# A minibinder against an archaeal CBS domain-containing protein

Target sequence: MSRRVAVGDVMTRNFVSVTPNTNLQKCAKEMVSNRVNSLMISENRKLLGILTARDILWTIIKKPSINLAEINVRDIATKKVAVIKPSADISQALHKMKQFGFRRLPVLFRGDLVGLVTLKDILRVDPGLYNQLGELADIREETDKIKRLSIMKEDWESEGLCDECGSLSDLMKIEKRMLCSDCRNELY

Starting binder sequence: SSERNTLLLEVLALYAVDFDIVAAPRALPDGTWEMRLEQDGTRVTVRVTGANILAFIRRFLEEYDNQ

A model of the two together, with the target as the first chain:
Amino acid sequence: MSRRVAVGDVMTRNFVSVTPNTNLQKCAKEMVSNRVNSLMISENRKLLGILTARDILWTIIKKPSINLAEINVRDIATKKVAVIKPSADISQALHKMKQFGFRRLPVLFRGDLVGLVTLKDILRVDPGLYNQLGELADIREETDKIKRLSIMKEDWESEGLCDECGSLSDLMKIEKRMLCSDCRNELY
Amino acid sequence: SSERNTLLLEVLALYAVDFDIVAAPRALPDGTWEMRLEQDGTRVTVRVTGANILAFIRRFLEEYDNQ
């Protein structure tokens, strides 16, 4: 006997949201403090859009002199977003994520924003769906992002035991020794 | 500013990986910036010159998003 798993059974109700008048600097701080890479923009439980970490990064790259505190999220957020209802099956959620290229969907019930379902939430409940969609690339993409970040680092430092004091810390090579910050500072 | 650079590097980390920031971005005496990330027991230290934070972010976005 097959049992359907509804989006409402796996969605997070503790999604992070901001009002449309929130400035981008505060939005970035909310992302960091809550460890999320996207925010729901809502007012009176109505979804108005989504802001992602990518949106913030590209905004500043395109206008480096801009003050993030002077930009309201309503001015840059994606307002046309794919959504799903809590009664939908998680396989329908996965299909919609794949179709639109989203890793998350806001969940609406009777017009109200009631949750957020992510690819991670679905795969936690039914890992077999991952193989059916044939998208191991999503996991490799995240690993590739961290590898790209590491490769772009010009002066790679290693964590280890300091040659002078033996503490586990970040080391920099000074002459022929790998030294922690404290021991490096004592040389001067 | 130092606060802006810290925030931008933290946002970049959230975009790049689904993990914890182990050590927040900090400016080093030589003018470079450093942060530590961890995902599934793998640690990565990112180091970038302070004068080029935005150039670093742009290069990352252009190389990764546009491939």
């Amino acid at each position: 006997m097959s049992r359907r798993v509804a989006v409402g059974d796996v969605m997070t109700r503790n999604f992070v949201s901001v009002t449309p008048n929130t400035n981008l600097q505060k939005c970035a701080k909310e992302m960091v403090s809550n460890r999320v890479n996207s925010l729901m923009i809502s007012e009176n439980r109505k979804l108005l859009g989504i802001l992602t970490a990518r949106d913030i990064l590209w905004t500043i790259i395109k206008k480096p002199s801009i003050n993030l505190a002077e930009i309201n999220v309503r001015d840059i957020a994606t307002k046309k977003v794919a959504v799903i209802k809590p009664s939908a099956d998680i396989s329908q959620a996965l299909h919609k994520m794949k179709q639109f290229g989203f890793r998350r969907l806001p969940v609406l019930f009777r017009g109200d924003l009631v949750g957020l379902v992510t690819l991670k939430d679905i795969l936690r409940v039914d890992p077999g769906l991952y193989n059916q969609l044939g998208e191991l690339a999503d996991i490799r993409e995240e690993t590739d992002k961290i590898k790209r970040l590491s490769i772009m680092k010009e002066d790679w430092e290693s964590e280890g035991l300091c040659d002078e004091c033996g503490s586990l810390s970040d080391l920099m090579k000074i002459e022929k020794r790998m030294l922690c910050s404290d021991c490096r500072n004592e040389l001067y | 500013s130092s606060e802006r650079n810290t925030l931008l590097l933290e946002v970049l980390a959230l975009y790049a990986v689904d993990f914890d920031i182990v050590a927040a971005p900090r400016a080093l005496p030589d003018g470079t910036w450093e942060m530590r990330l961890e995902q599934d027991g793998t640690r990565v230290t990112v180091r970038v010159t302070g004068a080029n934070i935005l150039a670093f972010i742009r290069r990352f976005l252009e190389e990764y998003d546009n491939q």

Every structure and outcome described here was computed rather than measured, so all statements about binding are predictions.

## Helix 2 and the neighbouring strand

The first step changed Tyr64 to Leu in the binder's helix 2. The tyrosine had hydrogen-bonded to the backbone of target Glu141 and packed against Glu141, Asp144, Lys145 and Arg148. The change was predicted to be damaging relative to the parent, meaning the best design so far. Leucine kept only Lys145 and Arg148, although binder Glu62 picked up target Trp58. A shorter side chain with no hydroxyl probably could not span this charged patch.

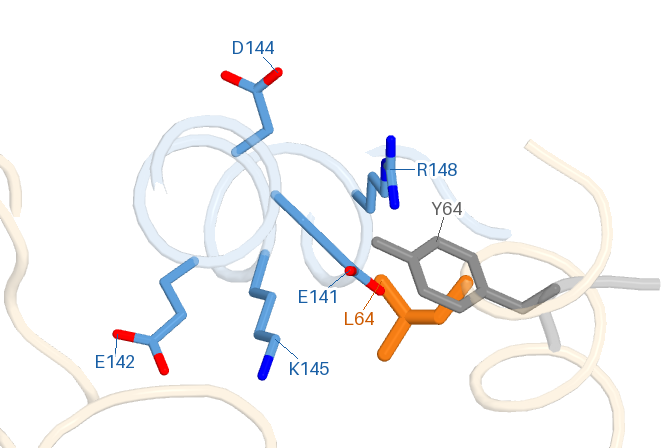
Tyr64 to Leu, with the old side chain in gray, the new one in orange, and target Glu141, Glu142, Asp144, Lys145 and Arg148 in blue. Only one of the repeated predictions is pictured each time, with dashes for its possible hydrogen bonds; some don't hold up in repeat predictions, and the text doesn't count them.

Next, in strand 3, came Val44 to Phe, replacing a side chain that rested on target Ile146 and Ser150. This was predicted to be tolerated, with no gain, so the parent stayed. The phenylalanine found no stable partner on the target, while binder Val17 gained a contact with target Glu142. Valine's small patch of packing was apparently dispensable.

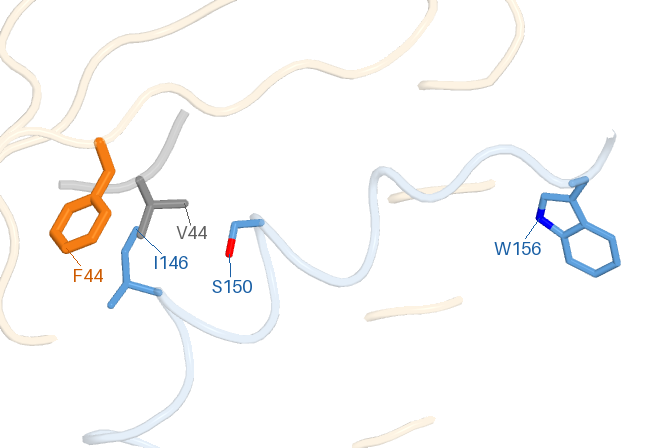
Val44 to Phe, shown with target Ile146, Ser150 and Trp156.

Phe60 to Gly removed a ring in helix 2 that lay against target Lys145, Arg148, Leu149 and Met152. The predicted effect was damaging. Glycine only grazed Arg148 and Met152, and the binder shifted on the target. The lost nonpolar surface was the likely cause, perhaps compounded by glycine's tendency to loosen a helix.

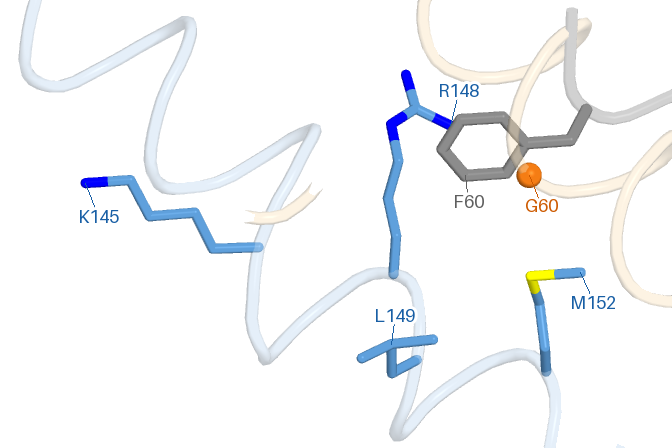
Phe60 to Gly, shown with target Lys145, Arg148, Leu149 and Met152.

## Charged side chains around the interface

In helix 1, the binder's Asp18 formed a salt bridge with target Lys120. Changing Asp18 to Ile was predicted to be severely damaging. The variant had no reliable placement on the target, so its contacts could not be read. Putting a branched, nonpolar side chain in a positively charged neighbourhood may have cost more than the salt bridge alone was worth.

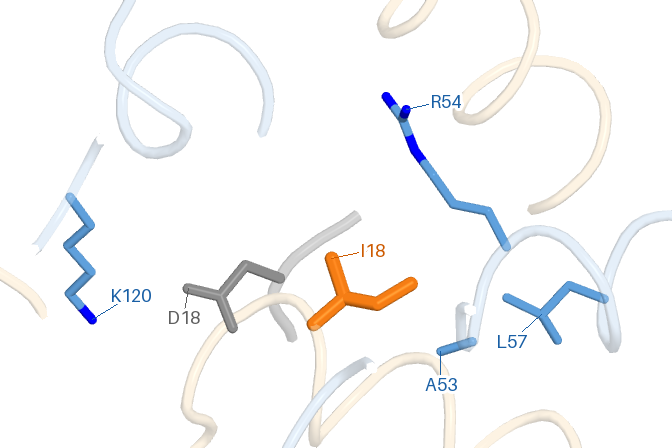
Asp18 to Ile, shown with target Ala53, Arg54, Leu57 and Lys120.

Arg47 to Gln neutralised a strand 3 residue that only brushed target Lys153, Glu154 and Met172. The change was predicted to be tolerated, and the parent was kept. Glutamine was similarly distant, just reaching Met152 and Lys153, and binder Leu54 lost its contact with target Ile60. The charge at position 47 probably contributed little from so far out on the rim.

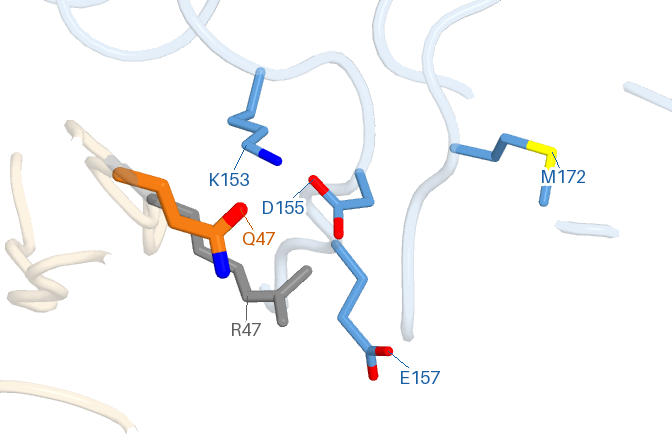
Arg47 to Gln, shown with target Lys153, Asp155, Glu157 and Met172.

Glu63 to Asp shortened an acid in helix 2 that made glancing contact with target Arg148 and Met152. This too was predicted to be tolerated without displacing the parent. The binder shifted, and Asp63 made a backbone hydrogen bond with target Lys145. Binder Tyr64 traded packing on target Glu141 for packing and a hydrogen bond with Glu142, while binder Arg58 lost its bond to the backbone of target Ile61. Gains and losses seemed to cancel.

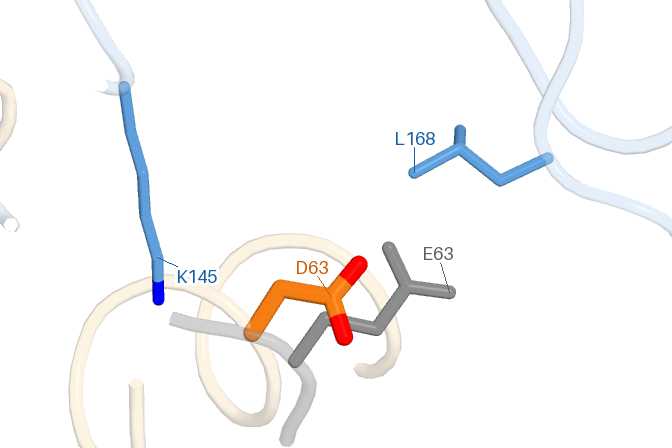
Glu63 to Asp, with the old binder laid onto the new pose, shown with target Lys145 and Leu168.

## Along the two helices

Leu54 to Ala trimmed a helix 2 side chain that packed against target Ile60, Ile61 and Pro64. Trimming it was predicted to be damaging. Alanine scarcely reached those three residues, and a new salt bridge between binder Glu3 and target Lys29 did not make up the difference. This hydrophobic patch probably needed a side chain long enough to cover it.

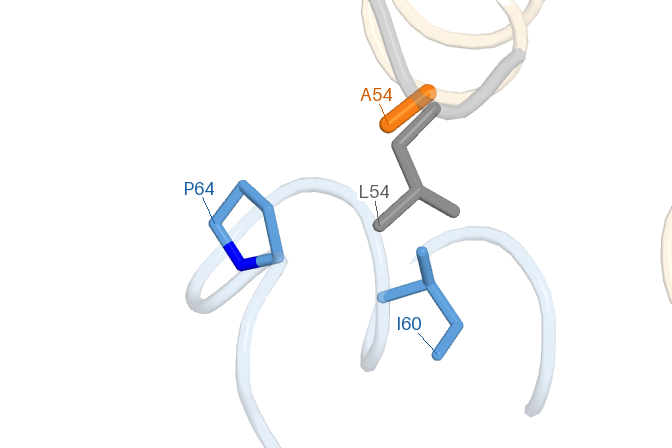
Leu54 to Ala, with the old binder laid onto the new pose, shown with target Ile60 and Pro64.

Phe19 to Tyr added a hydroxyl to a helix 1 residue that had no consistent contact with the target. The change was predicted to be advantageous, and this variant became the parent. The binder moved, and Tyr19 made a backbone hydrogen bond with target Arg35. Binder Glu62 gained target Trp58, while binder Val11 and Leu12 lost target Ala28 and Leu57, respectively. A more polar ring may have suited the loop around Arg35, though the new pose could also have mattered.

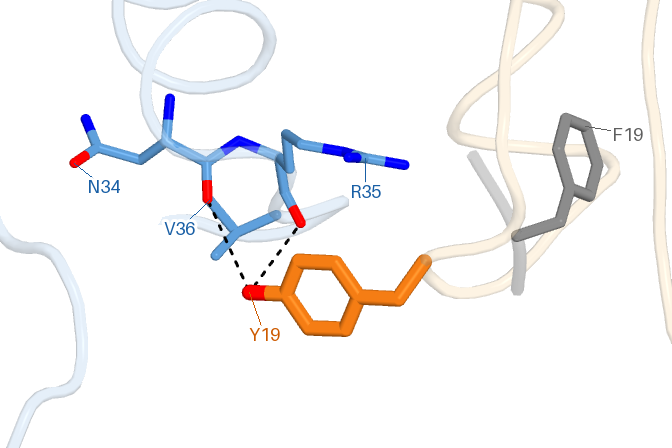
Phe19 to Tyr, with the old binder laid onto the new pose, shown with target Asn34, Arg35 and Val36.

The following step, Ile57 to Lys, altered a helix 2 residue seated on target Leu57 and Ile61. For this variant the prediction was severely damaging. No trustworthy pose emerged. The likely problem was burial: a lysine between hydrophobic side chains would have to give up water without finding an opposite charge in return.

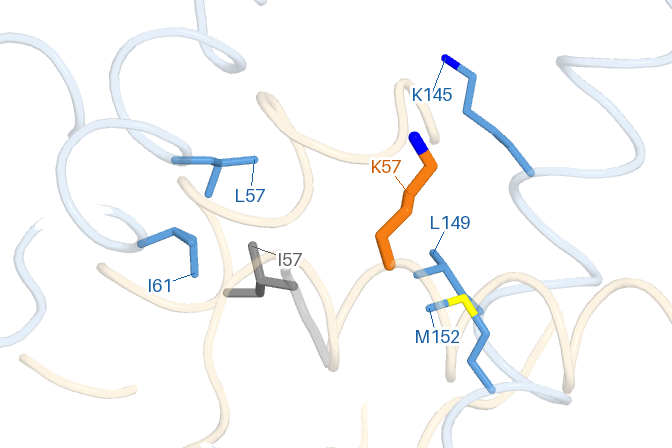
Ile57 to Lys, with the variant laid onto the parent's pose, shown with target Leu57, Ile61, Lys145, Leu149 and Met152.

Near the start of helix 1, Arg4 to Lys replaced a residue that hydrogen-bonded to the backbone of target Pro64 and Ile66. The swap was predicted to be tolerated, leaving the parent in place. Lysine kept the bond to Pro64 but not the one to Ile66, and binder Glu62 came off target Trp58. One bond from a long, positive side chain appeared to be enough here.

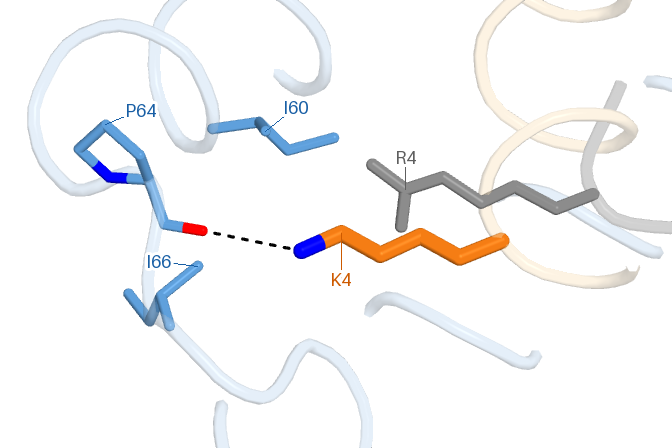
Arg4 to Lys, shown with target Ile60, Pro64 and Ile66.

One turn along that helix, the binder's Leu7 packed against target Ala28 and Lys29. Leu7 to Arg was predicted to be severely damaging. The complex could no longer be modelled with confidence. Arginine may have been too long and polar for the close fit against Ala28, and its charge may have been repelled by Lys29.

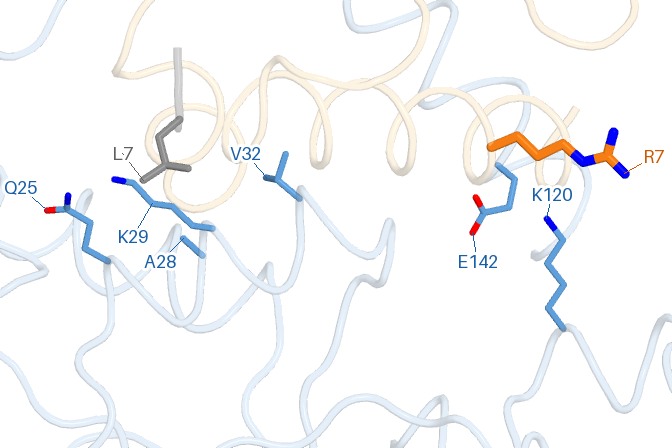
Leu7 to Arg, with the variant laid onto the parent's pose, shown with target Gln25, Ala28, Lys29, Val32, Lys120 and Glu142.

Phe60 to His revisited the helix 2 ring, which in this parent touched target Lys145, Leu149 and Met152. The change was predicted to be damaging. Histidine held only Met152, and the binder shifted, gaining some contacts and losing others, including those of binder Val17 and Val44 with target Ile146 and Ser150. Together with the glycine result, this suggested that the site needed a large hydrophobic surface, which a smaller, polar ring could not supply.

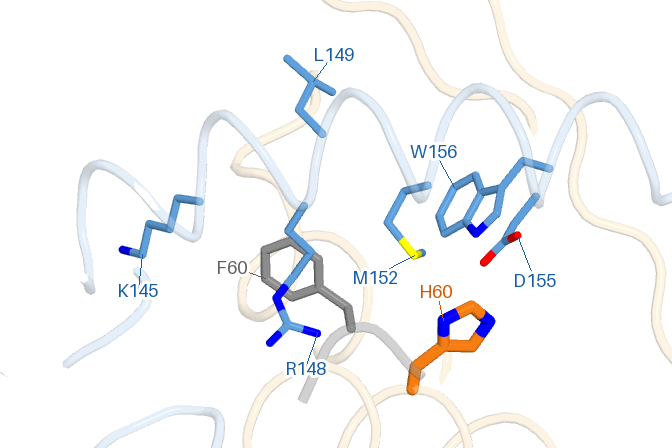
Phe60 to His, shown with target Lys145, Arg148, Leu149, Met152, Asp155 and Trp156.

Leu61 to Met changed the next residue of helix 2, which packed against target Leu57 and Trp58. Methionine was predicted to be advantageous, and it was carried forward alongside Tyr19. It kept both partners and added target Arg54, probably because its unbranched chain reached farther. As the pose adjusted, binder Val11 and Leu12 regained target Ala28 and Leu57, while binder Val17 and Val44 lost target Ile146 and Ser150. The salt bridge from binder Asp18 to target Lys120 also disappeared, so that particular pairing was evidently not essential.

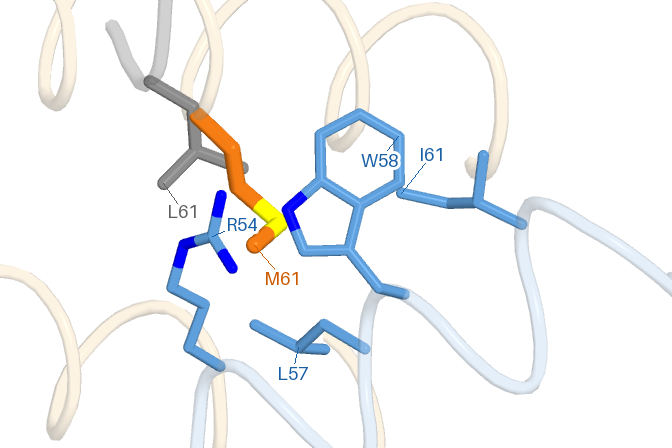
Leu61 to Met, shown with target Arg54, Leu57, Trp58 and Ile61.

## The end of helix 1, the hydrophobic centre and the tail

Val17 to Gln put a polar side chain at a helix 1 position that by now only skimmed target Asn37. This step was predicted to be advantageous, giving a new parent. The binder shifted, and Gln17 made a backbone hydrogen bond with target Lys120. Its neighbour Asp18 gained a hydrogen bond to target Asn37, plus packing and a backbone hydrogen bond with target Arg103, while binder Glu62 left target Trp58. Much of the benefit may therefore have been indirect, from seating Asp18 among polar partners.

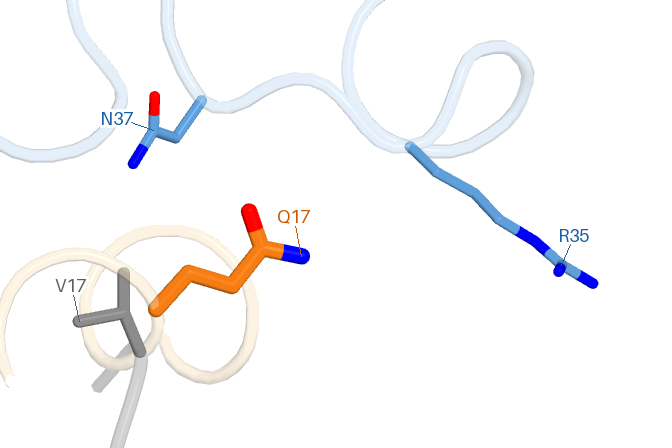
Val17 to Gln, shown with target Arg35 and Asn37.

Ile57 to Leu moved the branch point of the binder side chain that sat on target Leu57 and Ile61. It was predicted to be tolerated but was not carried forward. The new leucine kept only target Ile61, and binder Leu54 lost target Ile60. In exchange, binder Val11, Met61 and Asp65 gained packing on target Ile56, Ile61 and Trp58, respectively. Set beside the lysine result, this implied that hydrophobic character mattered more than exact shape.

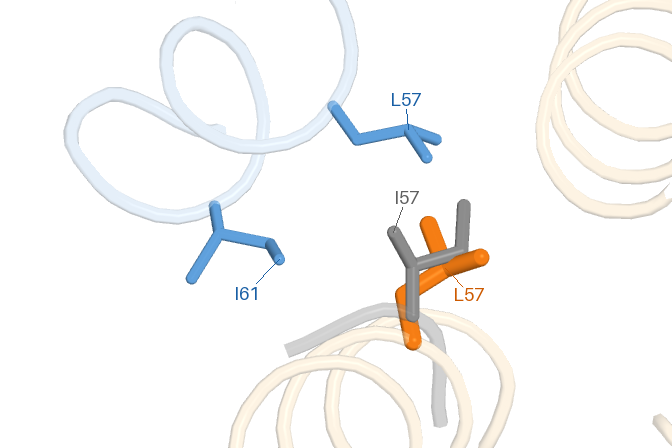
Ile57 to Leu, shown with target Leu57 and Ile61.

At the binder's C terminus, Gln67 to Lys replaced a residue in only slight contact with target Glu142 and Lys145. The added charge was predicted to be tolerated, and the parent remained. Lysine made no lasting contact, as might be expected of a loose chain end. Binder Leu54 and Ala55 gained contacts with target Leu168 and Glu159, which the change did not readily explain.

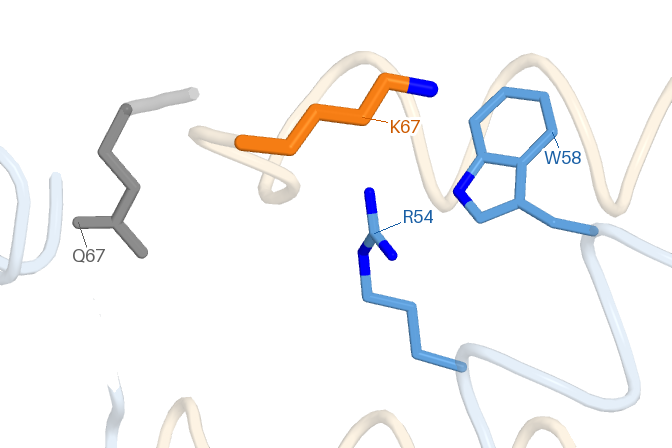
Gln67 to Lys, with the old binder laid onto the new pose, shown with target Arg54 and Trp58.

## The interface as a whole

The best design combined Phe19 to Tyr, Leu61 to Met and Val17 to Gln. It was predicted to be strongly advantageous compared with the start, and its interface was modelled with confidence.

Final binder sequence: SSERNTLLLEVLALYAQDYDIVAAPRALPDGTWEMRLEQDGTRVTVRVTGANILAFIRRFMEEYDNQ

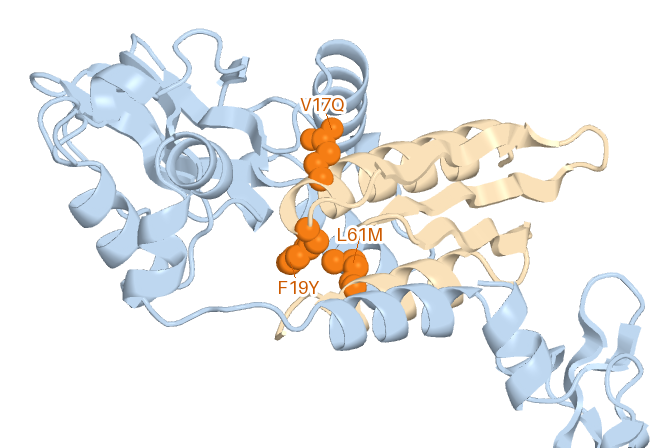
The final complex, with the target in pale blue, the binder in pale orange and the side chains that differ from the start as orange spheres.

The predictions favored a hydrophobic centre on target Leu57, Trp58, Ile60 and Ile61. Covering it took a sizeable nonpolar residue at binder position 54, Ile or Leu at 57, and preferably Met at 61. Binder Val11, Leu12, Leu14 and Tyr15 extended the packing, though they were never varied. On the flanks, the predictions favored Leu7 against target Ala28 and Lys29, Phe60 against target Leu149, and Tyr64 against target Lys145.

At the end of helix 1, the predictions favored polar groups: Gln17, Asp18 and Tyr19. In the final model, binder Asp18 formed salt bridges with target Arg103 and Arg104, Tyr19 packed on Arg103, and binder Asp20 paired with target Lys120. Binder positions 4, 44, 47, 63 and 67 each accepted the one alternative tried.

The changes to avoid, according to these predictions, were above all a positive charge at binder position 7 or 57 and a nonpolar replacement for Asp18, followed by smaller side chains at 54, 60 or 64.